Q: What is the starting design, and how does it sit on its target, the virulence protein MsgA from Salmonella typhi?

Target: MFVELVYDKRNVEGLPGAREIILNELTKRVHQLFPDAQVKVKPMQANALNSDCTKTEKERLHRMLEEMFEEADMWLVAE

Starting antibody Fv: VH: QVQLVQSGAEVKKPGASVKVSCKAFGYTFILSFIHWVRQAPGQGLEWVGWIHANSGSTNYAQKFQGRVTMTRDTSISTAYMELSRLRSDDTAVYYCARERVGLERLDIWGQGTMVTVSS VL: DIQMTQSPSSVSASVGDRVTIACRASESVYSYLNWYQQRPGKAPQLLIYAASRLHSGVPSRFSGSGSGTDFTLTINSLQPEDFATYYCQQAYSSPWTFGGGTKLEIK

The predicted pose of the binder on its target:
Amino acid sequence: MFVELVYDKRNVEGLPGAREIILNELTKRVHQLFPDAQVKVKPMQANALNSDCTKTEKERLHRMLEEMFEEADMWLVAE
Amino acid sequence: QVQLVQSGAEVKKPGASVKVSCKAFGYTFILSFIHWVRQAPGQGLEWVGWIHANSGSTNYAQKFQGRVTMTRDTSISTAYMELSRLRSDDTAVYYCARERVGLERLDIWGQGTMVTVSS
Amino acid sequence: DIQMTQSPSSVSASVGDRVTIACRASESVYSYLNWYQQRPGKAPQLLIYAASRLHSGVPSRFSGSGSGTDFTLTINSLQPEDFATYYCQQAYSSPWTFGGGTKLEIK
């Protein structure tokens, strides 16, 4: 299984190292659901979740991703 | 408690400018966009634009390009919208609303600021 | 710009009725479609996001459906507090745009 987050660069504008921070947090959370998944991130002008998973697995990933960004003050900004 | 608190009502003459403030409480301001949405009396919602709270980058609806300026002060968690060269059809309630980064929805709204433009 | 068209512009209904409001986008917005409720004299409030997901605290009598260009808000068993104007809004591309609104009135 692979999981790739295409994230809108504007969401993290002015936050240095955001790509690696997002990759680290996404990897942590994806591996809680799918321990063997290959995780990637790609900064673009849009948001998307790319994966070779089933429809049910993709729905679980979307819910996890939503929770991840709802908690962004815990992991995206250190202060 | 998460909230947005706006400055008070304004009465302006045509040709003047108005600056409305929107102060954020109870959340990490720099992890958000502040959107501005206006509503003329008896009318629907009209998107004015957004400001990214961390970077200060802005995006304005074309109708307002050249007349609107959005700014913020991160030290006091406050966003501002300034509208210049006011005319009577700018009379509206102006709302600020929060979009948390990555979530693409306006989940908290300010109480609104009535701006009246009359001669 | 993506135009959002709501129908009907107003609806009269009784407490306990099922009400359906339609929203159409001029091009696909996928599932980036939000619904807001605005009670008279109040700011709008988020009701549904991502076409079908209820915002925290929203009663289960509200539901959203659709994807692409055609979306529906449904209120099952209308309550007195549901008198409001309802707006759809696309969050797919800038500029974000709202539908013209649907005013729900009690008979």
């Amino acid at each position: 299984m692979f999981v790739e987050l295409v994230y809108d660069k504007r969401n993290v504008e002015g936050l240095p190292g955001a790509r690696e921070i997002i990759l680290n947090e996404l990897t942590k959370r994806v591996h809680q659901l799918f321990p063997d998944a290959q995780v990637k991130v790609k900064p673009m002008q849009a948001n998307a979740l790319n994966s070779d998973c089933t429809k049910t697995e993709k729905e679980r990933l979307h819910r996890m991703l939503e929770e991840m960004f709802e908690e962004a003050d815990m992991w995206l900004v250190a202060e | 408690q998460v909230q947005l608190v706006q400055s008070g009502a304004e009465v302006k003459k045509p040709g003047a400018s108005v600056k409305v403030s929107c102060k954020a409480f109870g959340y990490t301001f720099i992890l958000s966009f502040i959107h501005w949405v206006r509503q003329a009396p008896g009318q629907g919602l009209e998107w004015v634009g957004w400001i990214h709270a961390n970077s200060g980058s802005t995006n304005y609806a074309q109708k307002f390009q050249g007349r609107v300026t959005m700014t913020r002060d991160t030290s006091i968690s406050t966003a501002y919208m300034e509208l210049s060269r006011l005319r009577s059809d700018d009379t509206a309630v102006y709302y600020c609303a929060r979009e948390r980064v990555g979530l693409e929805r306006l989940d908290i709204w300010g109480q609104g600021t009535m701006v009246t433009v009359s001669s | 710009d993506i135009q959002m068209t709501q129908s009907p512009s107003s609806v009269s209904a009784s407490v306990g009725d099922r009400v359906t409001i339609a929203c159409r986008a001029s091009e696909s917005v996928y599932s980036y479609l939000n619904w807001y409720q605005q009670r008279p004299g109040k700011a709008p409030q988020l009701l549904i996001y991502a076409a079908s997901r209820l915002h925290s605290g929203v009663p289960s009598r509200f539901s959203g459906s659709g994807s692409g260009t055609d979306f529906t808000l449904t209120i099952n068993s209308l309550q007195p507090e549901d008198f409001a104007t309802y707006y759809c809004q696309q969050a797919y591309s800038s500029p974000w745009t709202f539908g013209g609104g649907t005013k729900l009135e009690i008979k």

A: All structures and binding outcomes here are predictions from computed models of the complex, not measurements. Binder residues carry HC or LC for the heavy or light chain, and unprefixed residues belong to the target. Numbering is sequential along each chain.

In CDR-H3, HC Val101 and HC Gly102 meet Asn11, HC Leu103 rests against Phe69 and Glu70, and HC Glu104 hydrogen-bonds to Asn47. HC Arg105 forms salt bridges with Glu66 and Glu70. In CDR-H1, HC Leu31 covers Ala72, Asp73, Leu76 and Val77, while HC Phe33 lies against Arg10 and Asn11. CDR-H2 hydrogen-bonds along the stretch from Arg10 to Gly14, and the LC reaches Asn47, Glu59 and Glu66.

Q: What does HC G102F do in the first trial?

A: Predicted affinity rises sharply, and this design becomes the reference, the best so far. Glycine offers only a backbone hydrogen bond to Asn11. Phenylalanine keeps that bond and settles against Tyr7, Asn11, Val12 and Phe69. Covering this largely hydrophobic patch probably explains the gain, even though HC Phe33 loses touch with Arg10.

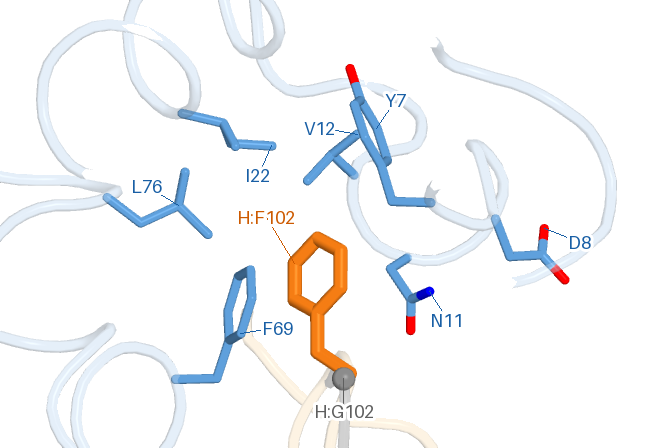
HC G102F near target Tyr7, Asn11, Val12 and Phe69, with the old side chain gray, the new one orange and target residues blue. Throughout, dashed lines are the polar contacts of just the one model drawn; the text goes by what most predictions agree on, which may be fewer bonds.

Q: What about HC E104Y and HC R105Y together, in the same loop?

A: The modelled interface improves, and both mutations join the reference. HC Tyr104 hydrogen-bonds to Asn47, as the glutamate does, and also to Asn11. HC Tyr105 gives up the arginine's salt bridge and only grazes Glu70, which gains a hydrogen bond from LC Tyr49. Linking the asparagines may be what helps, but this trial cannot divide the credit between the mutations.

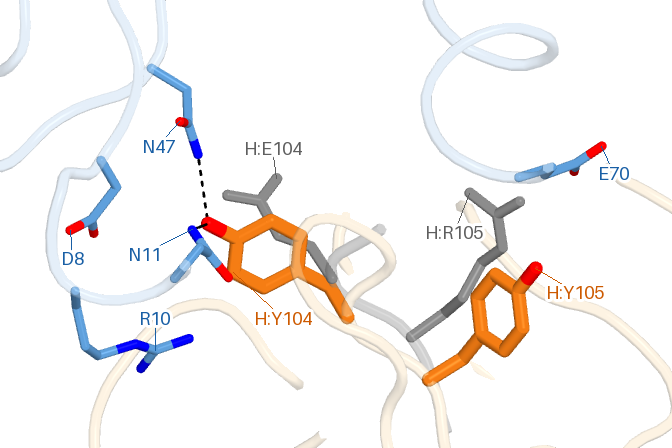
HC E104Y and HC R105Y with target Arg10, Asn11, Asn47 and Glu70.

Q: How does HC F102L compare?

A: It is far inferior by the score. Leucine keeps the backbone bond and still touches Tyr7, Asn11 and Phe69, but it misses Val12. Hydrophobicity alone seems insufficient, perhaps because a branched side chain fills the space less well than a broad ring.

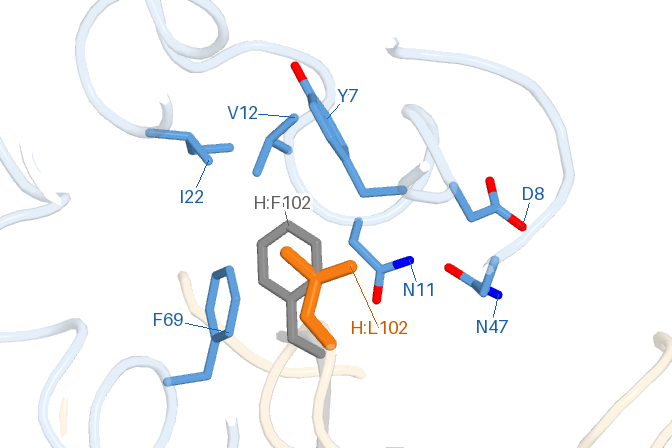
HC F102L beside target Tyr7, Asn11, Val12 and Phe69.

Q: And HC F102V?

A: Predicted affinity falls steeply. The smaller valine holds the same partners as leucine and likewise loses Val12, while neighbouring HC Leu103 comes away from Glu70. This supports the idea that the site needs phenylalanine's reach.

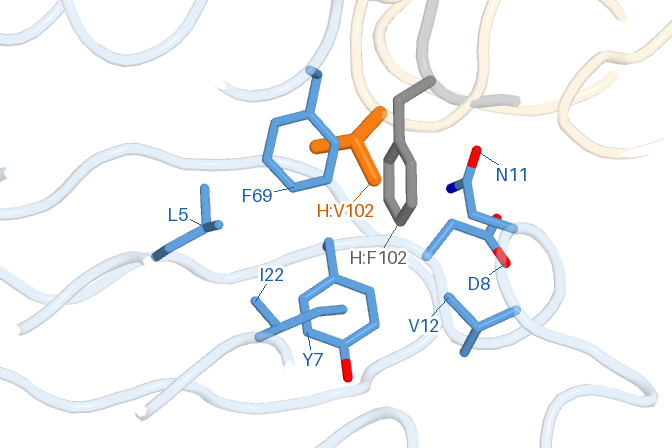
HC F102V among target Tyr7, Asn11, Val12 and Phe69.

Q: What happens with HC F102H?

A: The modelled interface deteriorates badly. Histidine retains the backbone bond and the contact with Phe69, but trades the packing against Tyr7, Asn11 and Val12 for contact and a hydrogen bond with Asn47. A polar ring apparently finds a polar partner and leaves much of the patch uncovered. The reference keeps HC Phe102.

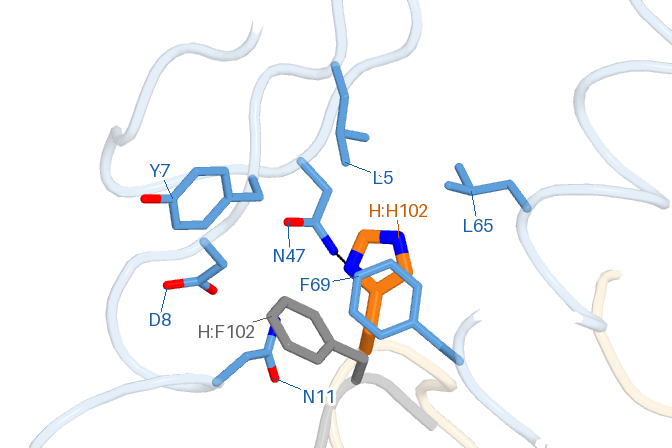
HC F102H with target Tyr7, Asn11, Asn47 and Phe69.

Q: What comes of HC Y104N?

A: The predicted effect is strongly negative. Where tyrosine hydrogen-bonds to Asn11 and Asn47, asparagine merely brushes Arg10 and Asn47. Its amide can form such bonds, but the side chain is probably too short to deliver them here.

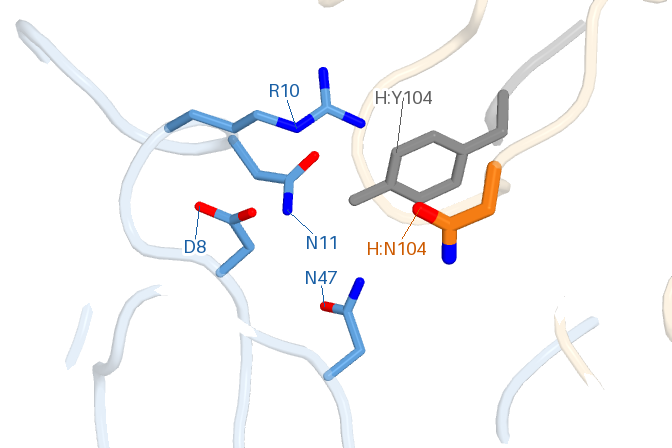
HC Y104N near target Asp8, Arg10, Asn11 and Asn47.

Q: How does HC F102Y fare alongside LC Y32N, in CDR-L1?

A: By the score, the pair is much inferior to the reference. HC Tyr102 keeps the backbone bond and Phe69, but lies against Leu5 and Asn47 in place of Tyr7, Asn11 and Val12. LC Asn32 has no stable partner, whereas LC Tyr32 lightly touches Asn47. The added hydroxyl in CDR-H3 may redirect the ring, though this trial cannot separate the two mutations.

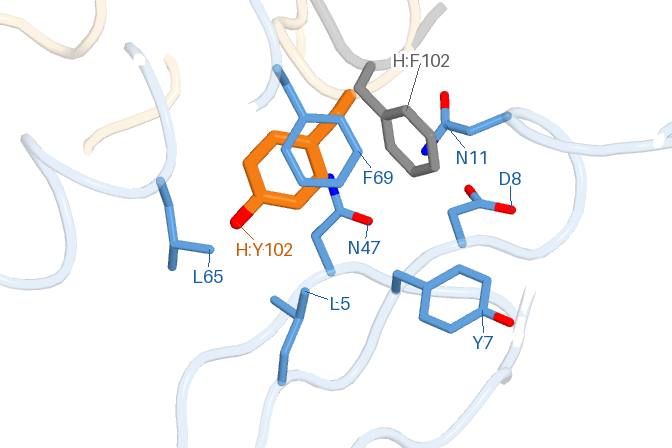
HC F102Y amid target Leu5, Tyr7, Asn11, Asn47 and Phe69.

Q: What does HC Y104Q give?

A: A large fall in predicted affinity, so HC Tyr104 stays. Glutamine is longer than asparagine and does hydrogen-bond to Asn47, but the bond to Asn11 is missing. Elsewhere, Glu70 loses its hydrogen bonds with HC Arg100 and LC Tyr49. Tyrosine's long, rigid shape may be what lets it engage both asparagines.

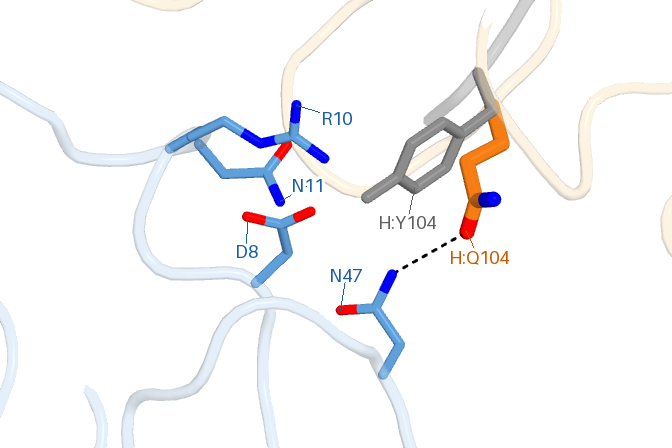
HC Y104Q beside target Asp8, Arg10, Asn11 and Asn47.

Q: Over in CDR-H1, what about HC T28R?

A: Predicted affinity is essentially unchanged, and the mutation is not kept. Threonine skims Asp73 and Val77, while arginine rests on Asp73 and hydrogen-bonds to its backbone. HC Leu31 loses its own contact with Asp73, however, so gains and losses may cancel.

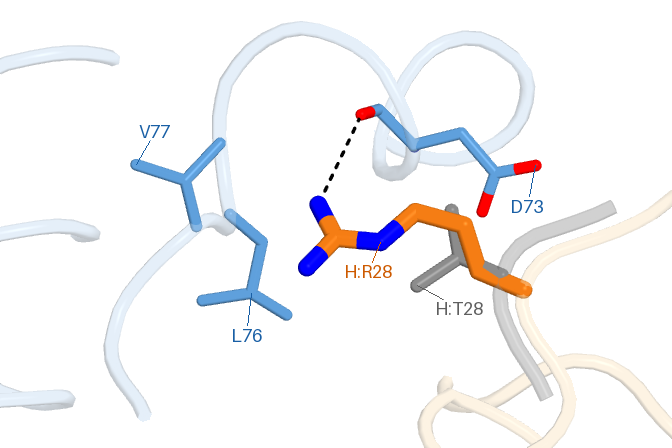
HC T28R with target Asp73, Leu76 and Val77.

Q: And HC F33A, in that same loop?

A: The modelled interface deteriorates severely. In the reference, HC Phe33 lies against Asn11. With alanine, the binder cannot be placed reliably on the target, so there are no new contacts to interpret. The ring may support the surrounding loops as well as touch the target, but that is conjecture.

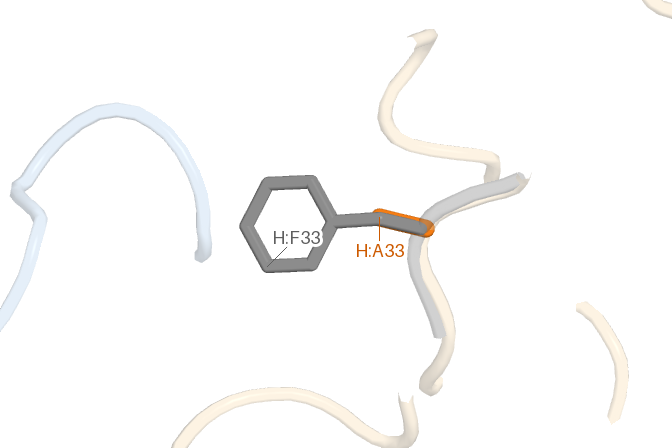
HC F33A, with the old binder laid onto the new pose and no target residue near enough to draw.

Q: What is the effect of HC H52R, in CDR-H2?

A: It is predicted to be negative, and the reference stands. Histidine hydrogen-bonds to the backbone of Arg10 and Asn11 and leans on Glu13. Arginine keeps the bonds but loses the Glu13 contact. Its length and positive charge may be awkward so close to Arg10.

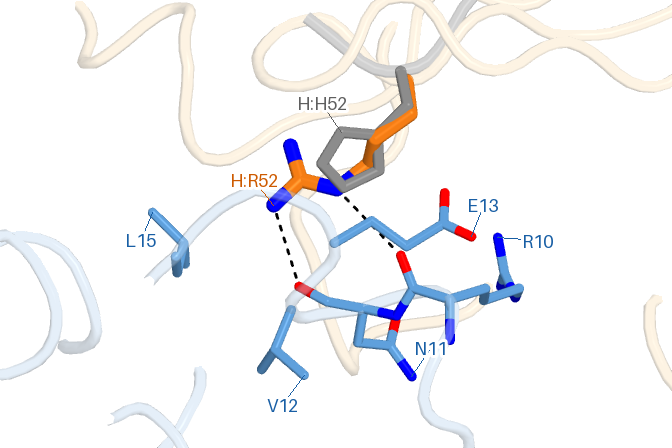
HC H52R near target Arg10, Asn11 and Glu13.

Q: How does the trial combining HC H52N and HC Y104E turn out?

A: Predicted affinity falls a long way, and the pair is not adopted. HC Asn52 bonds to the backbone of Arg10 but lacks histidine's contacts with Asn11 and Glu13. HC Glu104 keeps the bond to Asn47 and drops the one to Asn11. Both positions let go of Asn11, so this trial alone cannot assign the loss.

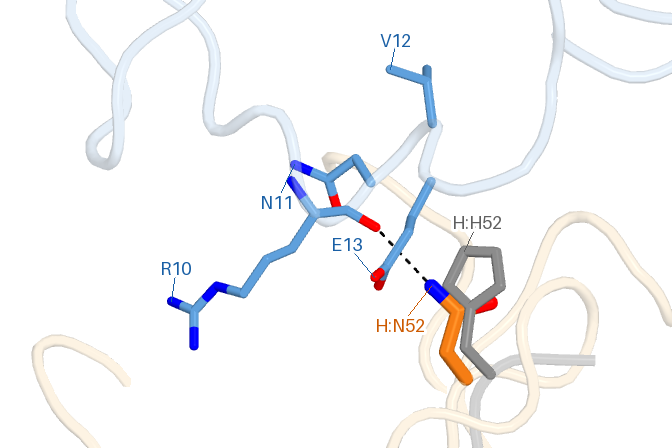
HC H52N with target Arg10, Asn11, Val12 and Glu13.

Q: How does HC E99S, at the base of CDR-H3, fare?

A: The predicted effect is about neutral, and glutamate stays. Neither side chain holds a lasting contact with the target in this comparison. Elsewhere, HC Thr28 gains hydrogen bonds to Asp73, while HC Leu31 loses Asp73 and HC His52 loses its bond to Arg10, shifts that may offset one another.

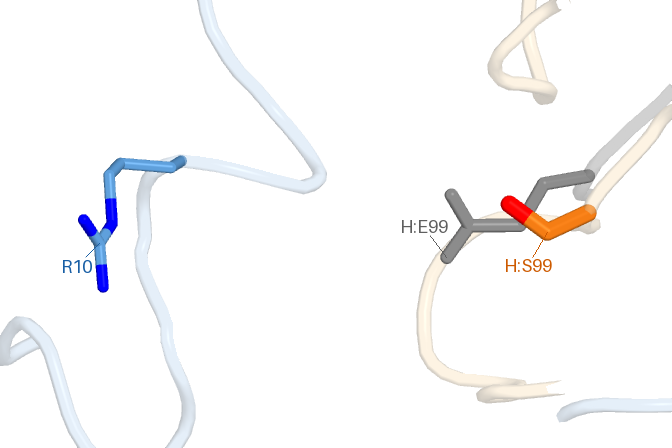
HC E99S beside target Arg10.

Q: What about HC H52N by itself?

A: It is slightly superior by the score and enters the reference. Of histidine's contacts with Arg10, Asn11 and Glu13, asparagine again keeps only the bond to the Arg10 backbone, while HC Tyr104 gains contact with Arg10. The contacts do not clearly explain the small gain. The result does suggest that HC Y104E drives the loss in the paired trial, and that losing Glu13 is not enough to explain HC H52R.

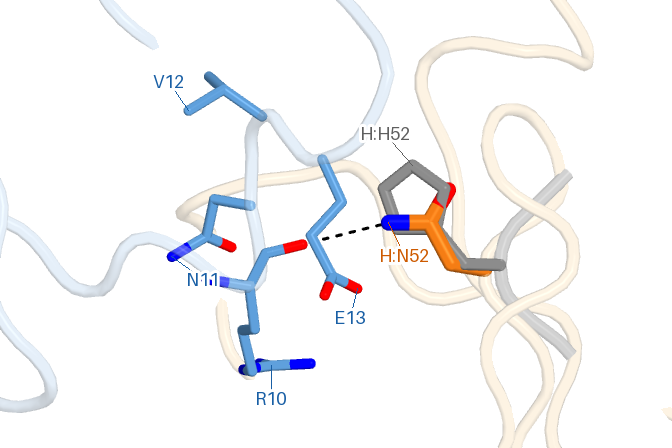
HC H52N alone, near target Arg10, Asn11, Val12 and Glu13.

Q: Which design is best overall?

A: The one carrying HC H52N, HC G102F, HC E104Y and HC R105Y. Its predicted affinity is far above that of the start, and its interface is modelled with confidence.

Final design: VH: QVQLVQSGAEVKKPGASVKVSCKAFGYTFILSFIHWVRQAPGQGLEWVGWINANSGSTNYAQKFQGRVTMTRDTSISTAYMELSRLRSDDTAVYYCARERVFLYYLDIWGQGTMVTVSS VL: DIQMTQSPSSVSASVGDRVTIACRASESVYSYLNWYQQRPGKAPQLLIYAASRLHSGVPSRFSGSGSGTDFTLTINSLQPEDFATYYCQQAYSSPWTFGGGTKLEIK

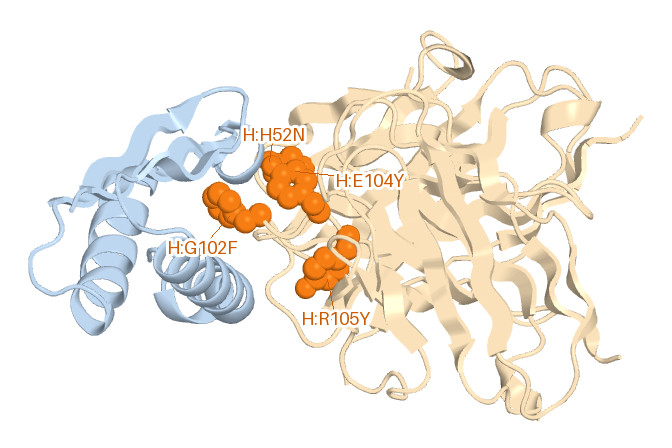
The whole final complex, with the target pale blue, the binder pale orange and side chains that differ from the start as orange spheres.

Q: What does this target want from a binder?

A: The predictions favor an interface built around Asn11, with HC Phe102 covering the patch of Tyr7, Val12 and Phe69, HC Tyr104 linking Asn11 to Asn47, and HC Phe33 alongside. They lean slightly toward a compact, neutral asparagine at HC position 52. HC Leu31, HC Leu103 and the polar contacts of CDR-H2 and the LC complete the modelled site, while the mutations tried at HC positions 28 and 99 matter little.

In the HC, the predictions argue against smaller aliphatic residues or histidine at 102, and possibly tyrosine there too. They also disfavor shorter polar side chains at 104, alanine at 33 and arginine at 52.